# Reading an antibody interface with SUMO

The target, small ubiquitin-related modifier (SUMO): MADEKPKEGVKTENNEHINLKVAGQDGSVVQFKIKRHTPLSKLMKAYCERQGLSMRQIRFRFDGQPINETDTPSQLEMEDEDTIDVFQQQTGGSAL

The starting antibody Fv: VH: EVQLVQSGAEVKKPGASVKVSCKASGYTFEDYNMHWVRQAPGQGLEWIGYIIIEFEVKTYARKFQGRVTMTADTSTSTVYMELSSLRSEDTAVYYCARTLGEGIDGLGYWGQGTLVTVSS VL: DVQVTQSPSSLSASVGDRVTITCRSSQSARFSDGIDLLSWYLHKPGKAPQLLIYEASNRASGVPDRFSGSGSGTDFTLTISSLQPEDFATYYCQQAASRPYTFGQGTKVEIK

The predicted pose of the binder on its target:
């Protein structure tokens, strides 16, 4: 029954999940399958757990904007295969 | 009550693959990470990796990368671990283990274990 | 990989004895959030491991208060204040600050 156009893993018409890429400055990419109404803070925490990082060490941006704790993919109008960019939090000085 | 029930014992030849299942019940399956740990005869516990079920994100110990695949089926609340290119040193009891709680790395709930024997 | 070494590898003890097991991690088990990610497990033959202590010093639910964990950074201790018959088992520590999440080699506690 190919009615409206079943789109496999690309479009969002009939699914509550989308695939997001989280891209590090080193060129690494981690893919997350996330529900559209799940707070992105959960994704950010899971990313930090996977990378062995603290939330205080990095920043997350979508379309150049910081991602707020309660933002959801739906609220930010994210689409399947969209990318979240990760940047190291600058601490300044040579004490690194 | 949290329960993890694993598939039965397996006997395999070198070079084969094995897929061990771990069926979860008594909690919201997607909310907790699932780890796999093994113990070879006469040896200690060895961590294999884990899956963040909610996001289908997997992390494996380097020793197993390329040979292990962890998957989850949320419709059956089941996690799978597949180990390929089996060798005799892969003979072990394999455990699935769930974290104690959100944000806690301690493994609070364990399956009963699955013996995998690799012999020619 | 982080090396995790327990001491002793085995010991013999009597019911009522105070038992101390140490765990040393070659790298700090303190995660970037300041929490020591060090757990202790009890394991008996034919049974699944049982979590005793998490985050260095927190007793898991249902674990008797004779079990206590202490230490920080690279050095940790499990203490059993008065050994009971059901405590004869192998004990493992595990660090979860750096992948792979390494277990110690185990400490077998045997009846004297």
């Amino acid at each position: 029954m190919a009615d409206e156009k079943p789109k496999e893993g690309v479009k969002t018409e009939n699914n509550e999940h989308i695939n997001l890429k989280v891209a590090g400055q080193d060129g690494s990419v981690v893919q997350f399958k996330i529900k559209r109404h799940t707070p992105l803070s959960k994704l950010m925490k899971a990313y930090c757990e996977r990378q062995g990082l603290s939330m205080r060490q990095i920043r997350f941006r979508f379309d150049g904007q910081p991602i707020n704790e309660t933002d959801t993919p739906s609220q930010l109008e994210m689409e399947d295969e969209d990318t979240i960019d990760v940047f190291q939090q600058q601490t300044g000085g040579s004490a690194l | 009550e949290v329960q993890l029930v694993q598939s039965g014992a397996e006997v395999k030849k070198p070079g084969a693959s094995v897929k061990v299942s771990c069926k979860a019940s008594g909690y919201t399956f997607e909310d907790y990470n699932m780890h796999w740990v093994r113990q070879a005869p006469g040896q200690g516990l060895e961590w294999i990796g884990y899956i963040i079920i909610e996001f289908e994100v997997k992390t494996y110990a380097r020793k197993f990368q390329g040979r292990v695949t962890m998957t989850a089926d949320t419709s059956t609340s089941t996690v799978y671990m597949e180990l390929s290119s089996l060798r005799s040193e892969d003979t072990a009891v394999y455990y699935c283990a769930r974290t104690l709680g959100e944000g806690i790395d301690g493994l609070g709930y364990w399956g009963q274990g699955t013996l995998v024997t690799v012999s020619s | 990989d982080v090396q995790v070494t327990q001491s002793p590898s085995s010991l013999s003890a009597s019911v009522g004895d105070r038992v101390t097991i140490t765990c040393r991690s070659s790298q700090s088990a303190r995660f970037s959030d300041g929490i020591d990610l060090l757990s202790w497990y009890l394991h008996k033959p034919g049974k699944a491991p049982q979590l005793l202590i998490y985050e260095a010093s927190n007793r898991a639910s249902g674990v008797p208060d004779r079990f206590s964990g202490s230490g920080s950074g690279t050095d940790f201790t499990l203490t059993i204040s008065s050994l009971q018959p059901e405590d004869f088992a192998t004990y493992y520590c595990q660090q979860a600050a750096s992948r792979p999440y390494t277990f110690g080699q185990g400490t077998k506690v045997e009846i004297k």

The site on SUMO includes a strand from V30 to K35, loop residue T38, and a helix bearing K42, L43, A46, E49 and R50. Beyond these, a loop from G52 to S54 leads to the helical R56 and Q57.

Antibody residues are marked HC (heavy chain) or LC (light chain) and numbered sequentially along each chain. Nothing here is measured: the structures are predicted, and each outcome comes from comparing their computed interface scores. Every variant is made from the baseline, the best design so far, and judged against it. The first baseline is the starting Fv, which cannot be placed reliably on SUMO.

## 1. HC E102W

Q: What happens when a glutamate in CDR-H3 becomes a bulky tryptophan?

A: HC E102W is inferior by the score, so the baseline stays. Neither design has a dependable position on the target, leaving no contacts to explain the difference.

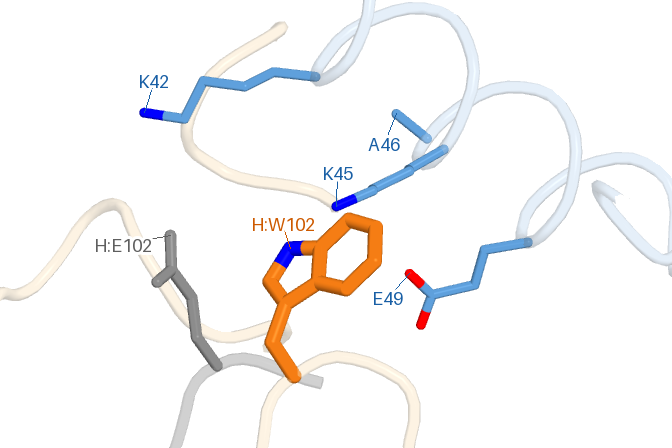
HC E102W is shown with the old side chain gray, the new one orange, and target K42, K45, A46 and E49 blue. Each close-up shows one of several predicted models, with close polar atoms joined by dashes; a bond that most other predictions lack is treated as absent in the text.

## 2. LC F31H

Q: How does histidine compare with phenylalanine in CDR-L1?

A: LC F31H is predicted to be advantageous and joins the baseline. The previously uncertain complex now has a credible arrangement, with LC H31 grazing target G52 and L53. A smaller, polar ring may suit this loop's backbone better.

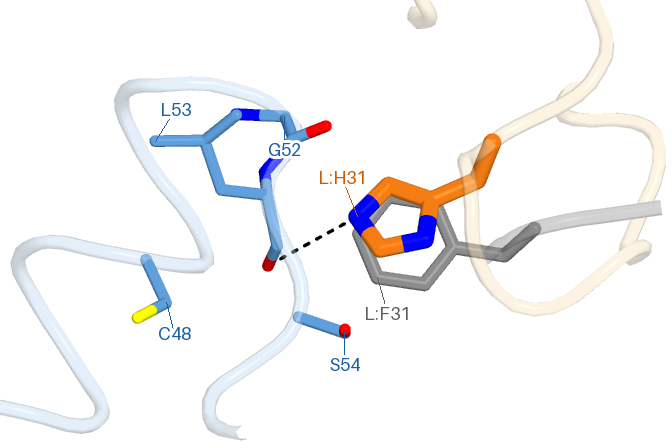
LC F31H appears beside target C48, G52, L53 and S54.

## 3. LC R99Y

Q: What follows from exchanging an arginine in CDR-L3 for tyrosine?

A: Predicted affinity is much higher with LC R99Y, which is carried forward. The arginine lies against target R50 and hydrogen-bonds to its backbone, but brings two positive charges together. Tyrosine keeps both contacts without the charge. Relief of repulsion is the likely benefit, although the antibody also shifts on the target, which may contribute.

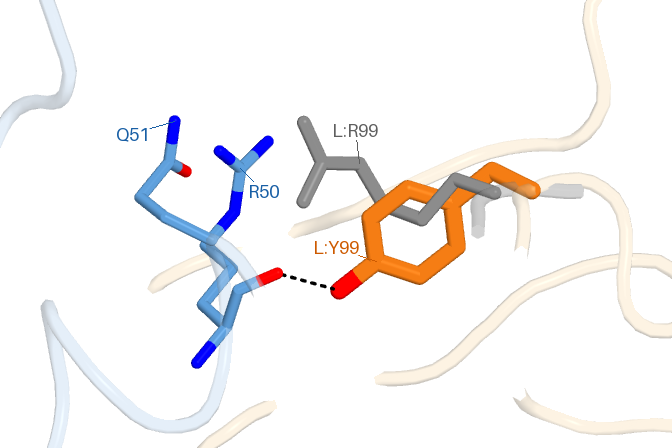
LC R99Y is drawn with target R50 and Q51.

## 4. HC F55I

Q: Suppose an aromatic residue in CDR-H2 becomes isoleucine. How does the design respond?

A: HC F55I is predicted to destabilize the complex severely and is set aside. HC F55 nestles among target F32, I34, K42, L43 and A46, between strand and helix, while its backbone hydrogen-bonds to that of target K33. With isoleucine, no reliable placement remains. A shorter, branched side chain probably cannot fill this groove as the ring does.

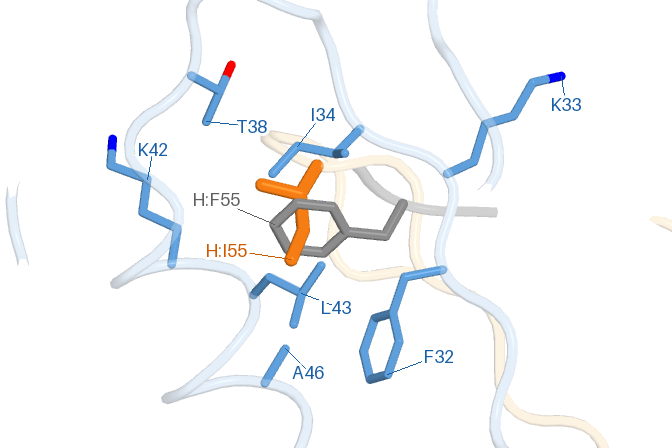
HC F55I is shown among target F32, K33, I34, K42, L43 and A46.

## 5. HC K58T

Q: Does it matter if a lysine in the same loop becomes threonine?

A: HC K58T is predicted to be tolerated, without clear gain, so the baseline keeps lysine. Either residue only brushes target R50, which may explain the indifference. A salt bridge appears elsewhere, between HC E102 and target K45, but brings no evident net benefit.

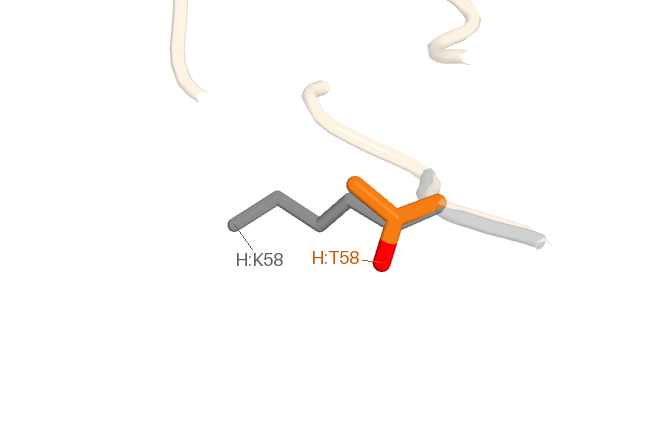
HC K58T is shown with no target residue near enough to draw.

## 6. LC H31F

Q: With LC Y99 in place, what does returning LC position 31 to phenylalanine do?

A: LC H31F lowers predicted affinity, and histidine stays. Both rings rest against target G52, so the contacts do not explain the gap. The preference for histidine does, however, hold in two backgrounds.

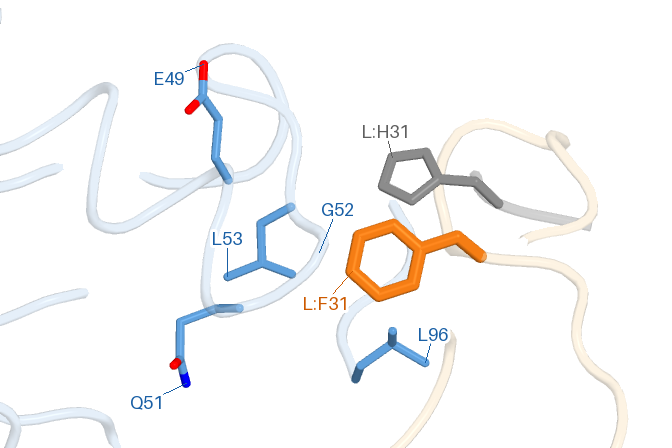
LC H31F appears with target E49, Q51, G52, L53 and L96.

## 7. LC S32N

Q: What about asparagine in place of the neighbouring CDR-L1 serine?

A: LC S32N is about level by the score and is not adopted. Asparagine preserves serine's hydrogen bond to the backbone of target G52 and adds one to target Q57. An extra bond may earn little when its partners must give up bonds to water.

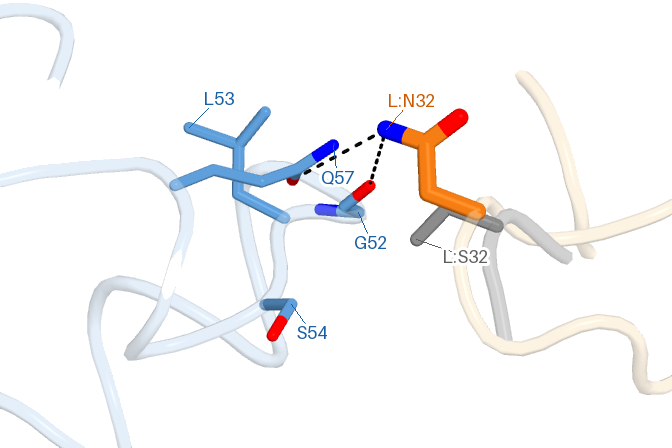
LC S32N is drawn beside target G52, L53, S54 and Q57.

## 8. HC F55E

Q: How does an acidic side chain fare at HC position 55 in CDR-H2?

A: HC F55E is far inferior by the score, and phenylalanine is retained. The ring's packing between the target's strand and helix gives way to an uncertain complex. Although target K42 is nearby, glutamate presumably makes a poor partner for the nonpolar target residues F32, I34 and L43.

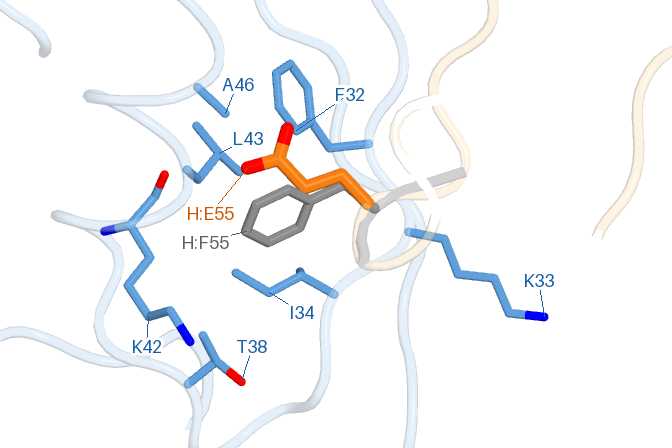
HC F55E is laid onto the baseline's pose, among target F32, I34, K42, L43 and A46.

## 9. HC T59Q

Q: What is the effect of trading a CDR-H2 threonine for the longer glutamine?

A: HC T59Q is predicted to be highly damaging, so the baseline stands. Both residues hydrogen-bond to target R50. The variant even gains a hydrogen bond from HC N33 to target E49 and packing between HC I52 and target A46. These contacts do not account for the loss.

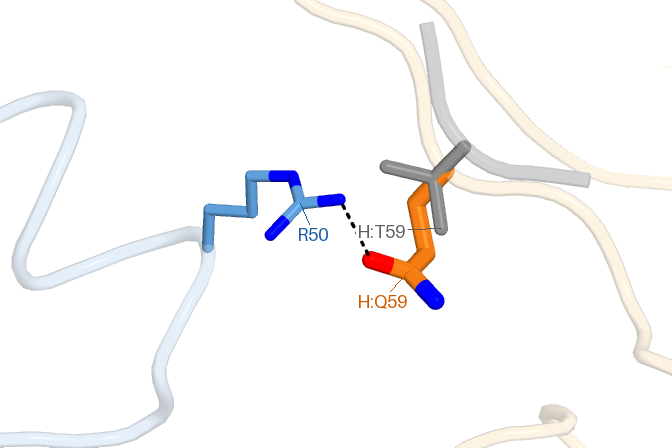
HC T59Q is shown next to target R50.

## 10. HC V57Q

Q: And if glutamine replaces the valine of CDR-H2?

A: Predicted affinity is much lower with HC V57Q, which is dropped. Valine sits against V30 and F32 on the target's strand, whereas the variant cannot be positioned with confidence. A longer, polar side chain likely fits this hydrophobic patch poorly.

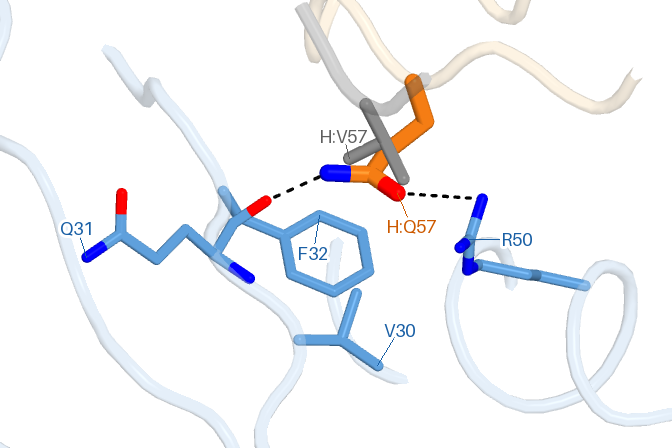
HC V57Q appears with target V30, Q31, F32 and R50.

## 11. HC F55L

Q: Leucine is hydrophobic and branches farther from the backbone than isoleucine. What does it do at HC position 55?

A: HC F55L is predicted to destabilize the complex greatly and is not kept. Phenylalanine's contacts, from target F32 across to A46, again give way to an unreliable placement. Taken with isoleucine and glutamate, this suggests that the groove needs the ring's size and flatness as well as its hydrophobicity.

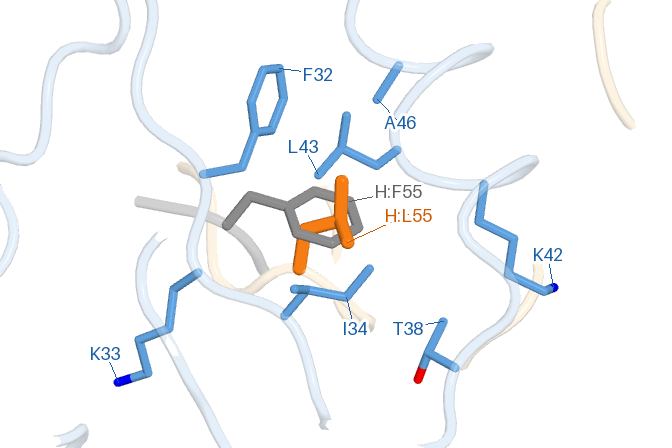
HC F55L is drawn among target F32, K33, I34, K42, L43 and A46.

## 12. LC S32T

Q: What changes when the serine at LC position 32 gains a methyl group?

A: LC S32T leaves predicted affinity about the same, and the baseline is unchanged. Threonine loses the hydrogen bond to the backbone of target G52 and only skims target G52, L53, S54 and Q57. That bond therefore seems dispensable.

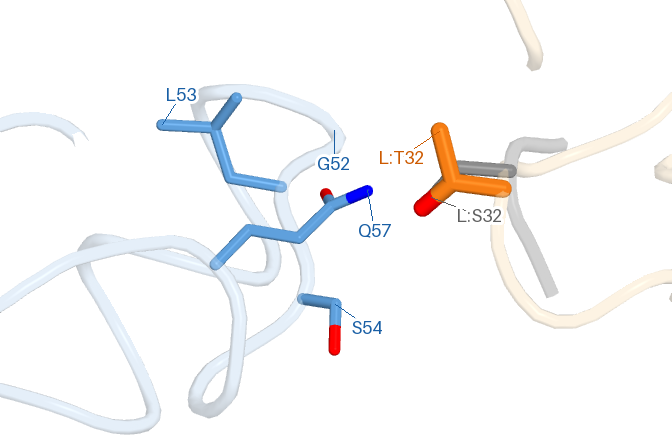
LC S32T is shown beside target G52, L53, S54 and Q57.

## 13. HC V57F

Q: How does a larger hydrophobic residue perform at HC position 57 in CDR-H2?

A: By the score, HC V57F is markedly inferior, so valine remains. Valine's packing against target V30 and F32 is replaced by no trustworthy arrangement at all. Since polar glutamine and nonpolar phenylalanine both fare badly, limited room is a plausible common cause.

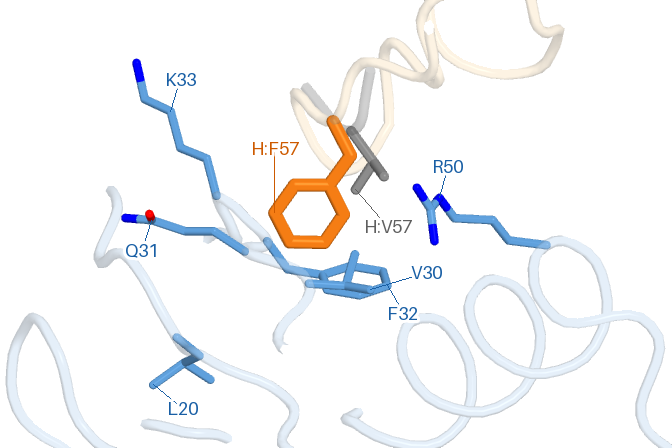
HC V57F is laid onto the baseline's pose, with target L20, V30, Q31, F32, K33 and R50.

## 14. HC T59Y

Q: Where does tyrosine rank at HC position 59 in CDR-H2?

A: HC T59Y is predicted to be tolerated but offers no clear advantage, and threonine stays. Packing against target R50 takes the place of the hydrogen bond to it. Elsewhere, HC N33 gains a hydrogen bond to target E49 and the HC K58 backbone gains one to target R50, while HC D105 comes near the like-charged target E49. These changes may cancel. Size alone evidently cannot explain the glutamine result here.

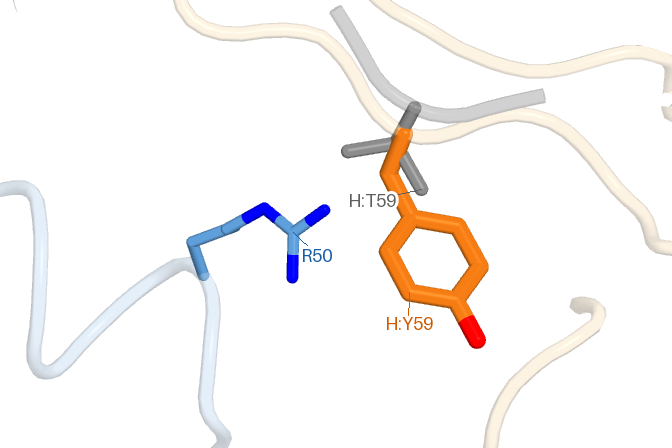
HC T59Y appears next to target R50.

## 15. LC S32P

Q: What does proline, with its constrained backbone, do at LC position 32?

A: LC S32P is predicted to stabilize the complex and enters the baseline. Serine's hydrogen bond to target G52 disappears, and proline makes only glancing contact with target G52, S54, R56 and Q57. Its neighbour LC D33, however, gains a hydrogen bond to target S54 and a salt bridge with target R56. Proline may shape CDR-L1 to present that aspartate in a way that serine, asparagine and threonine do not.

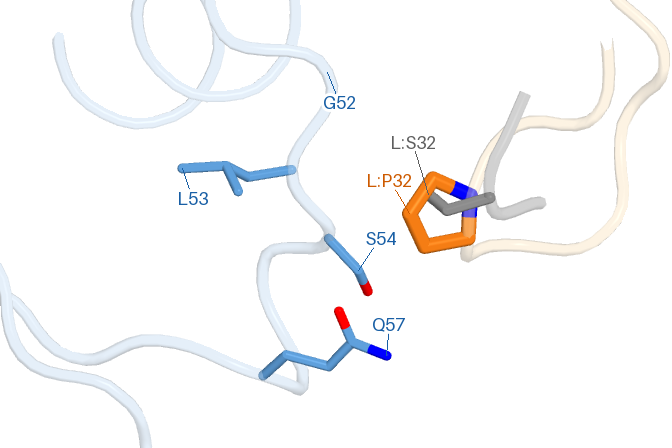
LC S32P is drawn with target G52, L53, S54 and Q57.

## The best design and what the predictions favor

The best design of the series carries LC F31H+S32P+R99Y. It is far superior to the start by the score, and its interface is predicted with confidence.

Its sequence: VH: EVQLVQSGAEVKKPGASVKVSCKASGYTFEDYNMHWVRQAPGQGLEWIGYIIIEFEVKTYARKFQGRVTMTADTSTSTVYMELSSLRSEDTAVYYCARTLGEGIDGLGYWGQGTLVTVSS VL: DVQVTQSPSSLSASVGDRVTITCRSSQSARHPDGIDLLSWYLHKPGKAPQLLIYEASNRASGVPDRFSGSGSGTDFTLTISSLQPEDFATYYCQQAASYPYTFGQGTKVEIK

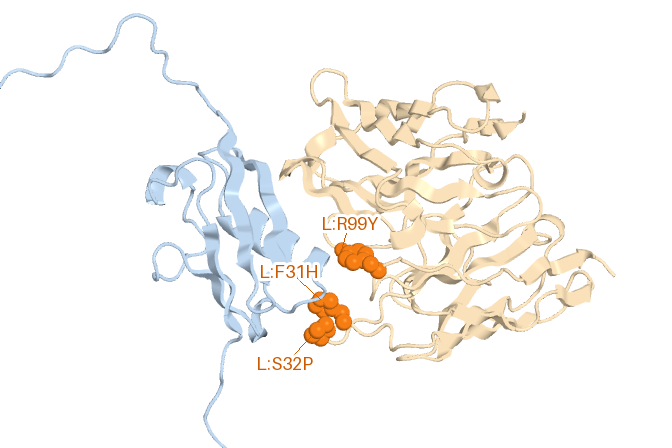
The whole complex shows SUMO in pale blue and the antibody in pale orange, with side chains that differ from the start as orange spheres.

Along the target's strand and helix, the predictions favor a closely fitted CDR-H2: an aromatic HC F55 in the groove and a compact, hydrophobic HC V57 against target V30, F32 and R50. HC E54 and HC E56 form salt bridges with target K42 and K33, respectively, though no variant tests them.

Around target R50, the favored partners are uncharged. LC Y99 supplies packing and a hydrogen bond to the target backbone, the untested HC I52 adds packing, and HC position 59 accepts threonine or tyrosine.

At the target's loop, the predictions prefer LC H31, which in the final complex hydrogen-bonds to the backbone of target L53. They also prefer a rigid LC P32, beside an acidic LC D33 that reaches target S54 and R56.

The same predictions argue against aliphatic or acidic residues at HC 55, larger side chains at HC 57, glutamine at HC 59, phenylalanine at LC 31 and a positive charge at LC 99. Tryptophan at HC 102 is also disfavored, at least in the starting design.